# A nanobody meets the helices of a CRAL-TRIO protein

An arginine sits on a helix near the start of our target, a CRAL-TRIO domain-containing protein from Pancrustacea. Its long, positively charged side chain can form salt bridges, donate hydrogen bonds or lie against an aromatic ring. Around it is a largely helical site mixing charged and hydrophobic residues.

Target sequence: MKKARYERLLRRAKTEDLTEVSGIGCLYQSGVDRLGRPVVVFVGKWFPFNKINLDKALLYLIMLLDPIVKGDYVIAYFHTLTSNSNYPSFSWLKDVYNVLPYKYKKNLKAFYIMMTWWFTTFMAPAIKQKVHSLPGVEYLYTVMSPDQLEIPAFITEYDMTINGIRYFQPGAPT

Starting nanobody: QVQLQESGGGLVQPGGSLRLSCAASGTTFDFFSMGWYRQAPGKERELVASINSFDSIEYAESVEGRFTISRDNVKNTLYLQMNSLKPEDTAMYYCRDRFYDSWGQGTQVTVSS

Modelled complex:
Amino acid sequence: MKKARYERLLRRAKTEDLTEVSGIGCLYQSGVDRLGRPVVVFVGKWFPFNKINLDKALLYLIMLLDPIVKGDYVIAYFHTLTSNSNYPSFSWLKDVYNVLPYKYKKNLKAFYIMMTWWFTTFMAPAIKQKVHSLPGVEYLYTVMSPDQLEIPAFITEYDMTINGIRYFQPGAPT
Amino acid sequence: QVQLQESGGGLVQPGGSLRLSCAASGTTFDFFSMGWYRQAPGKERELVASINSFDSIEYAESVEGRFTISRDNVKNTLYLQMNSLKPEDTAMYYCRDRFYDSWGQGTQVTVSS
């Protein structure tokens, strides 16, 4: 039942025009991490949850992730400047979680959350132990090369505003 | 694209029942959000009942317990069973597909006192 529903959604995703979602640029694959695992980036500020067609958003998510989740992968979620109107409701996240095959959870090896740790409280138990809350972009670069990671400029600009003094103090990470 | 055609409206006495149908053509809609909306003269169109892509159902407070939304994915048809009808339910009723943001032409429901 769950597998049959997912396969129908996946088939539908391959035939529908999803450019209104893909064109936002809030969810994409950005290279690989230092262990060669695909990196999926989600930019929270750009996700217009209250305005987006959520059925198309689900289809786009499945179309993008289905080939990636067949093997080990990681997620980098940027909460930078995200408001309540941007991030999904718990009920919608729960419904999405319940429709996705187990391989989405099984093959997820790390979930990096930038600029917040409060989101971890609402994560499902199977994912919680894989979650890493990071206070700045410099920490993300320890696990993935900057050359592989395409990050919107507003994120790095905001990170410098918050963490910039620390970057120039004696003994700061390089 | 999807084309939607409502039917089943009419004139009914207070306390009566009607069943509205919305036939979809051009694609299947068994996984997508659908809804019934109504517009009375001089008022804004309002949600009556919806069913989302996960089969979760929502009703307007004014119709909860009296109206039932359902769908038949084999026939690509959305239904609204309206029981215990009141004069305040008099309106043009519209079917909406939220995936393509398509509307039907509407079917008139009139509850005469």
């Amino acid at each position: 039942m769950k597998k049959a529903r997912y396969e129908r959604l996946l088939r539908r995703a391959k035939t529908e025009d999803l450019t209104e979602v893909s064109g936002i640029g809030c969810l994409y694959q950005s290279g690989v991490d230092r262990l060669g695992r695909p990196v999926v980036v989600f930019v929270g500020k750009w996700f217009p949850f209250n305005k987006i067609n959520l059925d198309k958003a689900l289809l786009y998510l499945i179309m993008l992730l289905d080939p990636i989740v067949k093997g080990d992968y990681v997620i980098a979620y940027f909460h930078t400047l995200t408001s309540n109107s941007n991030y999904p409701s718990f009920s919608w996240l729960k419904d999405v979680y319940n429709v996705l095959p187990y391989k989405y959870k099984k093959n997820l090896k790390a979930f990096y959350i930038m600029m917040t740790w409060w989101f971890t409280t609402f994560m499902a138990p199977a994912i919680k132990q894989k979650v890493h809350s990071l206070p700045g972009v410099e920490y993300l670069y320890t696990v993935m090369s900057p050359d592989q990671l395409e990050i919107p400029a507003f994120i790095t600009e905001y990170d410098m505003t918050i963490n910039g003094i620390r970057y120039f103090q004696p003994g700061a990470p390089t | 694209q999807v084309q939607l055609q409502e039917s089943g409206g009419g004139l009914v006495q207070p306390g009566g029942s009607l069943r509205l149908s919305c036939a979809a053509s051009g694609t299947t809609f068994d996984f997508f959000s659908m809804g019934w909306y109504r517009q009375a003269p001089g008022k804004e169109r309002e949600l009556v009942a919806s069913i989302n892509s996960f089969d979760s159902i929502e009703y307007a407070e004014s119709v909860e317990g009296r109206f039932t939304i359902s769908r038949d994915n084999v026939k690509n048809t959305l239904y609204l069973q309206m029981n215990s009808l009141k004069p305040e339910d008099t309106a043009m009723y519209y079917c909406r597909d939220r995936f393509y943001d398509s509307w039907g032409q509407g079917t008139q429901v009139t509850v005469s006192s």

Residues are numbered sequentially along each chain, not by an antibody scheme. Every structure and outcome here is a computational prediction about the interface, not a measurement. Each trial changes the current lead, initially the starting nanobody, and is compared with it.

## Around the arginine helix

Q: What happens with serine in place of the binder's Asp30, a CDR1 residue that only grazes target Arg8?

A: The design ranks far lower, and the model cannot place it reliably. So faint a contact hardly explains this, though negative charge near the target's arginines may matter.

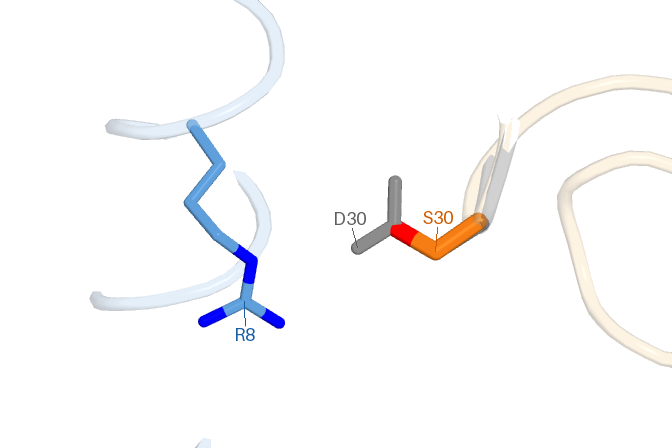
Serine in place of binder Asp30 near target Arg8, with the old side chain gray, the new one orange and target residues blue. These views use one predicted model apiece and draw its polar contacts as dashes; a bond that most other predictions lack is treated as absent in the text.

Q: How about phenylalanine in place of Ser53 in CDR2, which hydrogen-bonds to target Asp55 and, through backbone, to target Arg5?

A: The ranking is essentially unchanged, so the serine stays. The ring rests against target Arg5 and Leu9, perhaps making up for the lost hydrogen bonds.

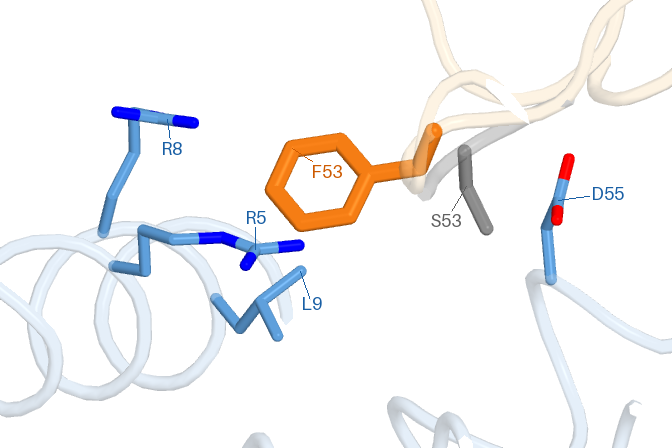
Phenylalanine in place of binder Ser53, with target Arg5, Arg8, Leu9 and Asp55.

## The CDR3 contacts

Q: Binder Phe99 nestles against target Glu16, Asp55, Lys56 and Leu59, with a backbone hydrogen bond to target Asn53. What does aspartate in its place do?

A: The modelled interface deteriorates sharply, leaving no trustworthy pose. Aspartate removes a broad hydrophobic surface and brings negative charge toward two acidic target residues, both plausible costs.

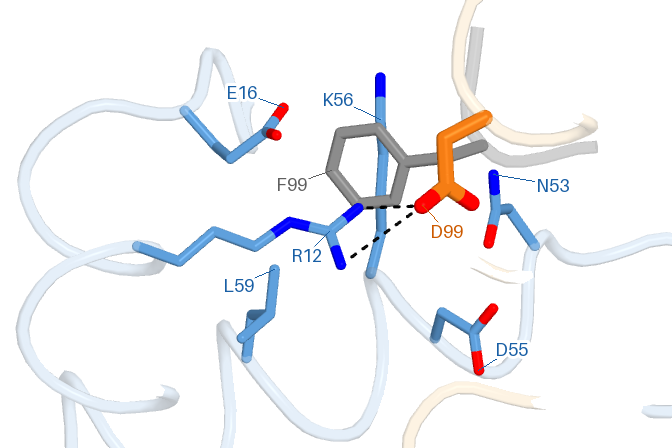
Aspartate in place of binder Phe99, with target Glu16, Asp55, Lys56 and Leu59.

Q: And proline in place of the binder's Tyr100, which hydrogen-bonds to target Arg12 and Glu16 and leans on the latter?

A: By the model, this variant is far less likely to bind, and its position is uncertain. Proline lacks tyrosine's reach and hydroxyl, and may also distort the loop.

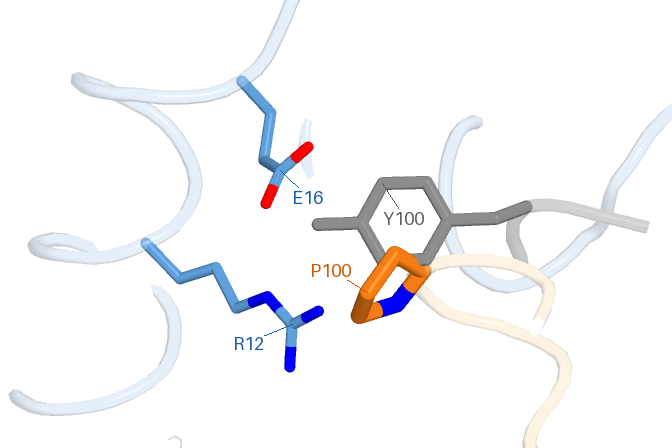
Proline in place of binder Tyr100, with target Arg12 and Glu16.

## CDR2 and the target's Asp95

Q: What comes of arginine in place of binder Ser56, which just brushes target Asp95?

A: The modelled interface improves, and this becomes the current lead. Arginine lies along Asp95 and forms a salt bridge with it, apparently supplying the length and charge that serine lacks.

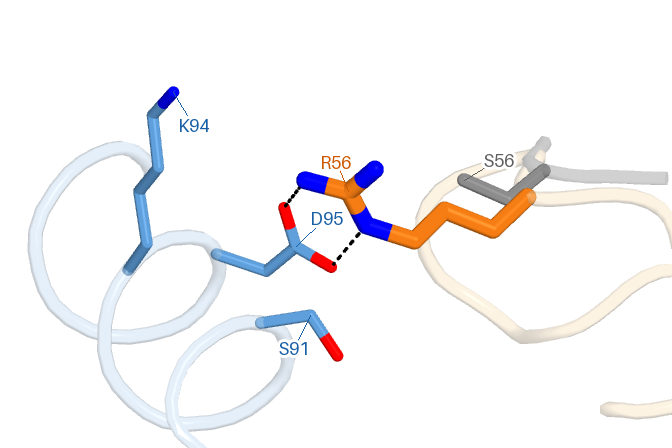
Arginine in place of binder Ser56, with target Ser91, Lys94 and Asp95.

Q: What about threonine in place of that Arg56, the salt-bridge partner of target Asp95?

A: It scores below the lead. Threonine scarcely reaches Asp95, and binder Phe31 loses a contact it has with target Arg5 in the lead. Like serine, threonine is short and neutral, which supports the case for a long, positive side chain.

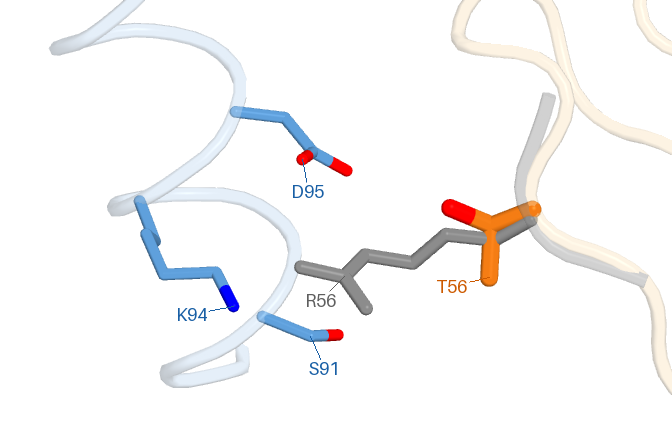
Threonine in place of binder Arg56, with target Ser91, Lys94 and Asp95.

## CDR1 and its neighboring loops

Q: Binder Phe31 lies across target Arg5, Arg8 and Leu9. How does glycine in its place fare?

A: The change is computed to be unfavorable. Glycine keeps no lasting contact, and binder Arg56 no longer lies snugly against target Asp95. The ring probably helps seat the nanobody by covering the leucine and the arginines' hydrocarbon stems.

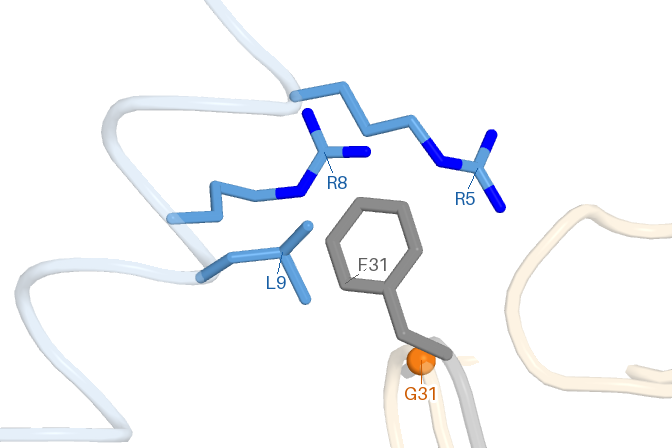
Glycine in place of binder Phe31, with target Arg5, Arg8 and Leu9.

Q: In the current lead, binder Asp30 forms a salt bridge with target Arg8. What does glutamate in its place do?

A: The design ranks higher and takes over as lead. The same salt bridge forms, so the contacts alone do not explain the gain. Glutamate's extra carbon may let the charges meet more comfortably.

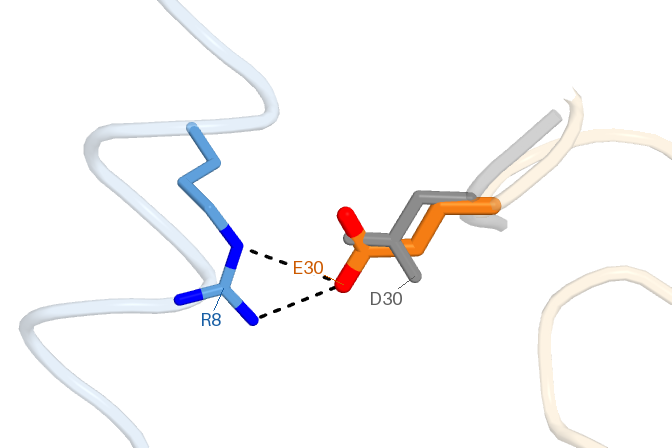
Glutamate in place of binder Asp30, with target Arg8.

Q: What if the binder takes methionine in place of Phe31, tyrosine in place of Phe54 and histidine in place of Tyr100? Phe31 covers target Arg5, Arg8 and Leu9; Phe54 sits against target Leu58, Asp95, Val96 and Val99; Tyr100 hydrogen-bonds to target Glu16.

A: The variant scores far below the lead, with no dependable placement. A hydroxyl at position 54 may suit that mostly hydrophobic patch poorly, but the three changes cannot be judged separately.

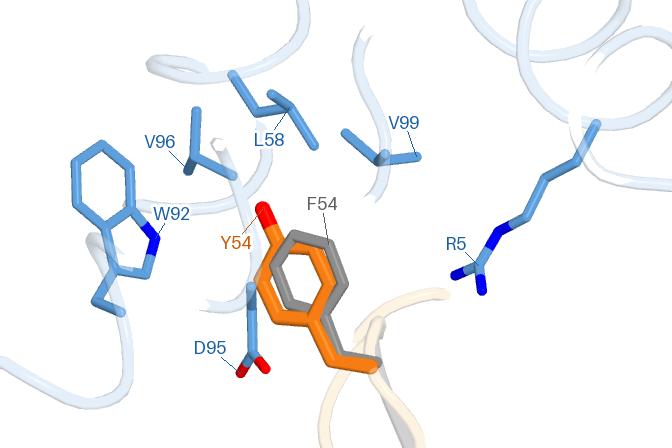
Tyrosine in place of binder Phe54, laid onto the earlier design's pose, with target Leu58, Trp92, Asp95, Val96 and Val99.

Q: With Glu30 now next door, what does glycine do in place of binder Phe31, which still covers target Arg5, Arg8 and Leu9?

A: The modelled interface deteriorates badly. Glycine again has no stable contact, and binder Thr28 loses its backbone hydrogen bond to target Arg12. The binder's own Asp55 gains a salt bridge with target Arg5, which seems a poor substitute for the ring.

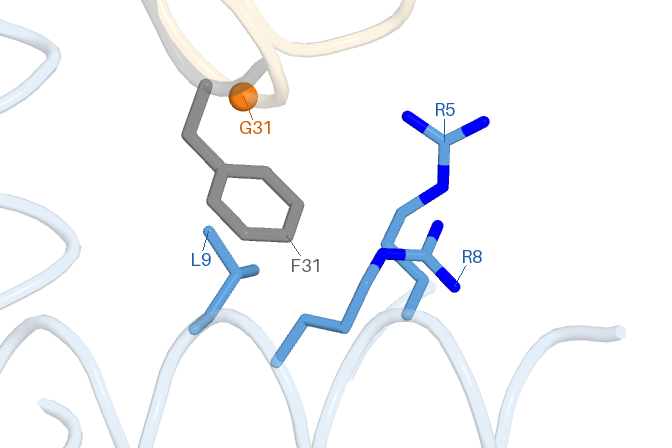
Glycine in place of binder Phe31, with target Arg5, Arg8 and Leu9.

Q: How about alanine in place of binder Phe99, the CDR3 ring against target Glu16, Asp55, Lys56 and Leu59?

A: It ranks far lower. Alanine makes only a backbone hydrogen bond to target Asn53, while binder Phe31 picks up target Arg12 and binder Phe32 picks up target Asp55. Since alanine adds no charge, losing the ring's bulk appears costly in itself.

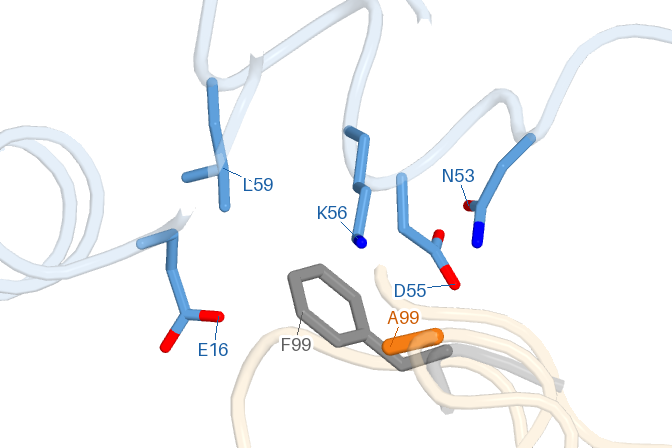
Alanine in place of binder Phe99, with target Glu16, Asn53, Asp55, Lys56 and Leu59.

## Facing the target's Arg12

Q: What follows from leucine in place of Phe29, aspartate in place of Phe32 and threonine in place of Ser33? In this stretch of CDR1, Phe29 has no consistent target contact, Phe32 rests on target Arg12, and Ser33 hydrogen-bonds to target Asp55.

A: The trio scores above the lead and is carried forward. Asp32 forms a salt bridge with Arg12, Thr33 keeps serine's hydrogen bonds, and Leu29 stays uninvolved. Binder Tyr100 gains a hydrogen bond to Arg12 as binder Thr28 loses one. The new charge pair is a plausible contributor, though this trial cannot isolate it.

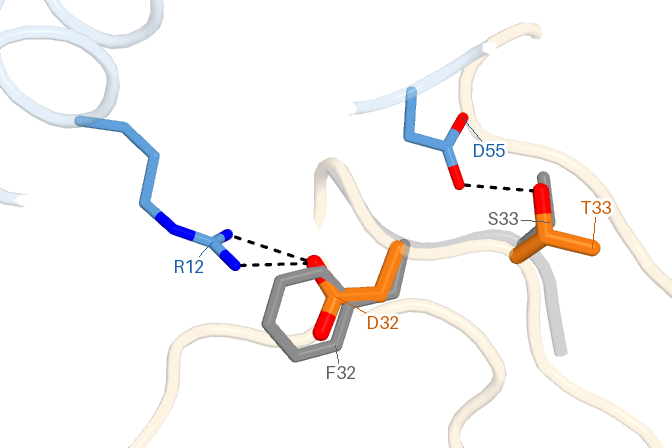
Aspartate in place of binder Phe32 and threonine in place of Ser33, with target Arg12 and Asp55.

Q: What about tyrosine in place of binder Asp32, now paired with target Arg12?

A: The design is less likely to bind, by the model. Tyrosine hydrogen-bonds to target Arg12 and Glu16 and presses against Arg12 and Asp55, but the salt bridge goes. Binder Thr28, Phe31 and Ser53 also lose contacts with target Arg12, Arg5 and Asp55, respectively. A compact acid seems to fit better than a ring.

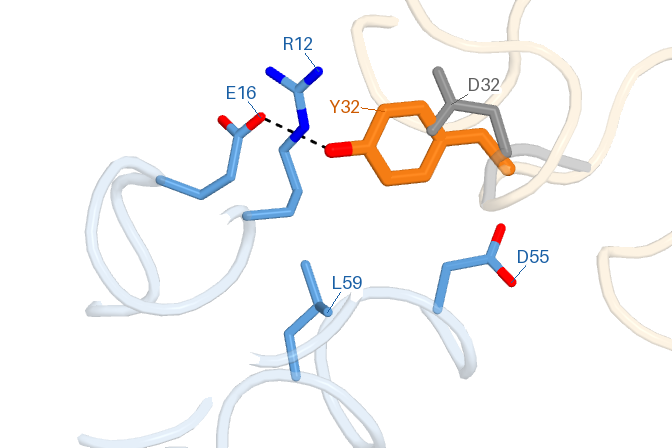
Tyrosine in place of binder Asp32, with target Arg12, Glu16, Asp55 and Leu59.

Q: Suppose the binder has aspartate in place of Phe31, tyrosine in place of Asp32 and serine in place of Phe54. The outgoing residues meet the target's Arg5–Leu9 stretch, Arg12 and the patch around Val96, respectively. What then?

A: The set is computed to be strongly unfavorable. Asp31 forms salt bridges with target Arg8 and Arg12, Tyr32 hydrogen-bonds to target Glu16, and Ser54 only skims target Arg5 and Asp95. Hydrogen bonds elsewhere reshuffle. The new charge pairs probably cannot replace the packing of two phenylalanines, though Tyr32 also ranks lower on its own.

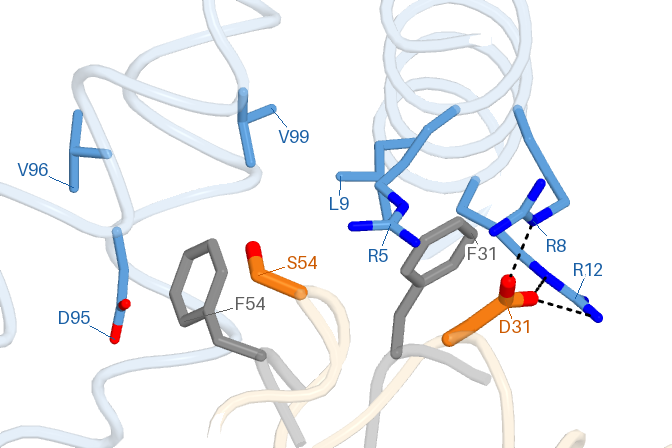
Aspartate in place of binder Phe31 and serine in place of Phe54, with target Arg8, Arg12, Asp95 and Val96.

## Across CDR3 and CDR1

Q: What does glutamate do in place of binder Phe99, whose ring meets target Glu16, Asp55, Lys56 and Leu59?

A: It scores far below the lead, and the model finds no convincing arrangement. Alongside aspartate and alanine, this suggests the spot needs a large hydrophobic side chain, despite the nearby lysine.

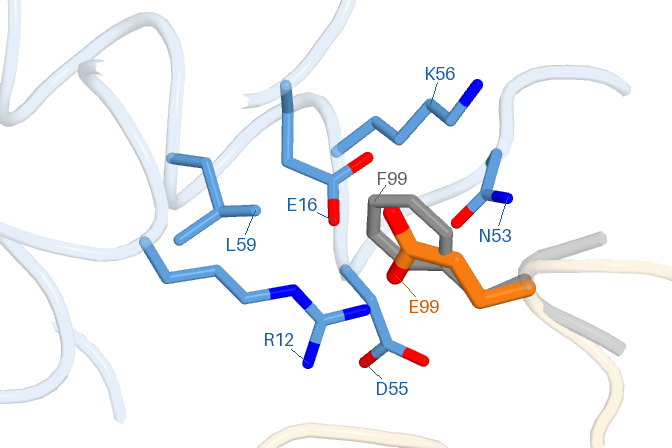
Glutamate in place of binder Phe99, with target Glu16, Asp55, Lys56 and Leu59.

Q: How does the binder fare with leucine in place of Thr28, tyrosine in place of Phe31 and phenylalanine in place of Arg98? Thr28 and Arg98 make backbone hydrogen bonds to target Arg12 and Asn53, respectively, and Phe31 spans target Arg5, Arg8 and Leu9.

A: The variant ranks lower. Leu28 has no sustained contact, Tyr31 touches and hydrogen-bonds to Arg8 alone, and Phe98 keeps the backbone bond. Binder Phe54 and Phe99 gain contacts with target Arg5 and Arg12, respectively. A looser CDR1 may be the cause, but no single change can be blamed.

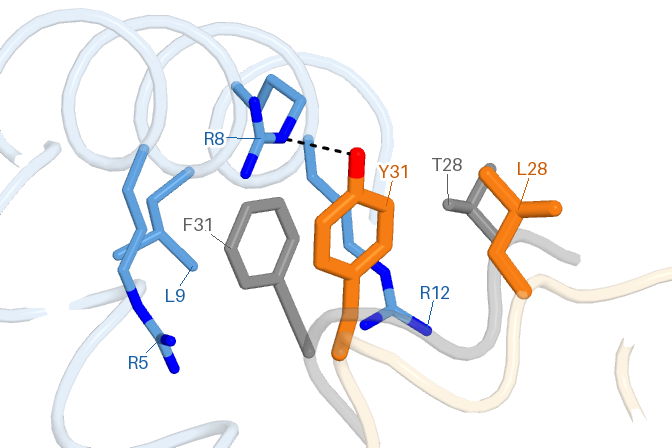
Tyrosine in place of binder Phe31 and leucine in place of Thr28, with target Arg5, Arg8, Leu9 and Arg12.

## What this target wants

The best design carries Leu29, Glu30, Asp32, Thr33 and Arg56. It ranks far higher than the starting nanobody, with a confidently predicted interface.

Final nanobody: QVQLQESGGGLVQPGGSLRLSCAASGTTLEFDTMGWYRQAPGKERELVASINSFDRIEYAESVEGRFTISRDNVKNTLYLQMNSLKPEDTAMYYCRDRFYDSWGQGTQVTVSS

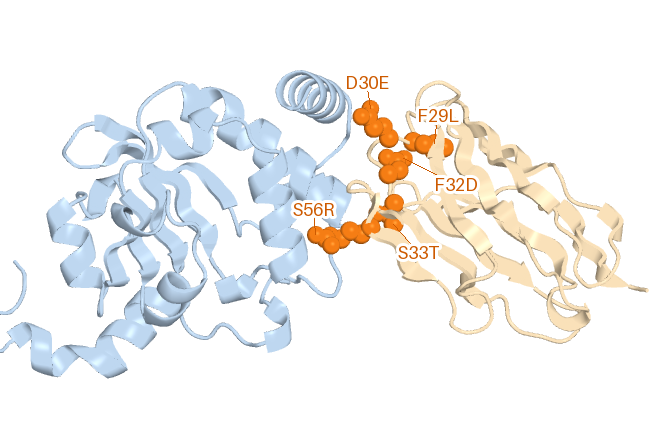
The final complex, with the target pale blue, the binder pale orange and side chains that differ from the start as orange spheres.

The predictions favor aromatic anchors surrounded by matched charges. Binder Phe31 covers target Arg5, Arg8 and Leu9, and binder Phe99 fits against target Glu16, Asp55, Lys56 and Leu59. Binder Phe54 occupies the patch formed by target Leu58, Val96 and Val99, though it is never changed alone.

Around these rings, the model prefers glutamate at binder position 30 for target Arg8, aspartate at 32 for target Arg12, and arginine at 56 for target Asp95. Binder Tyr100 adds hydrogen bonds to target Arg12 and Glu16, and binder Thr33 to target Asp55. Binder position 53 accepts serine or phenylalanine.

In the binder, the predictions argue against serine at 30, glycine at 31, tyrosine at 32, short neutral residues at 56, alanine or acids at 99, and proline at 100. They favor adding salt bridges while leaving the anchoring rings intact.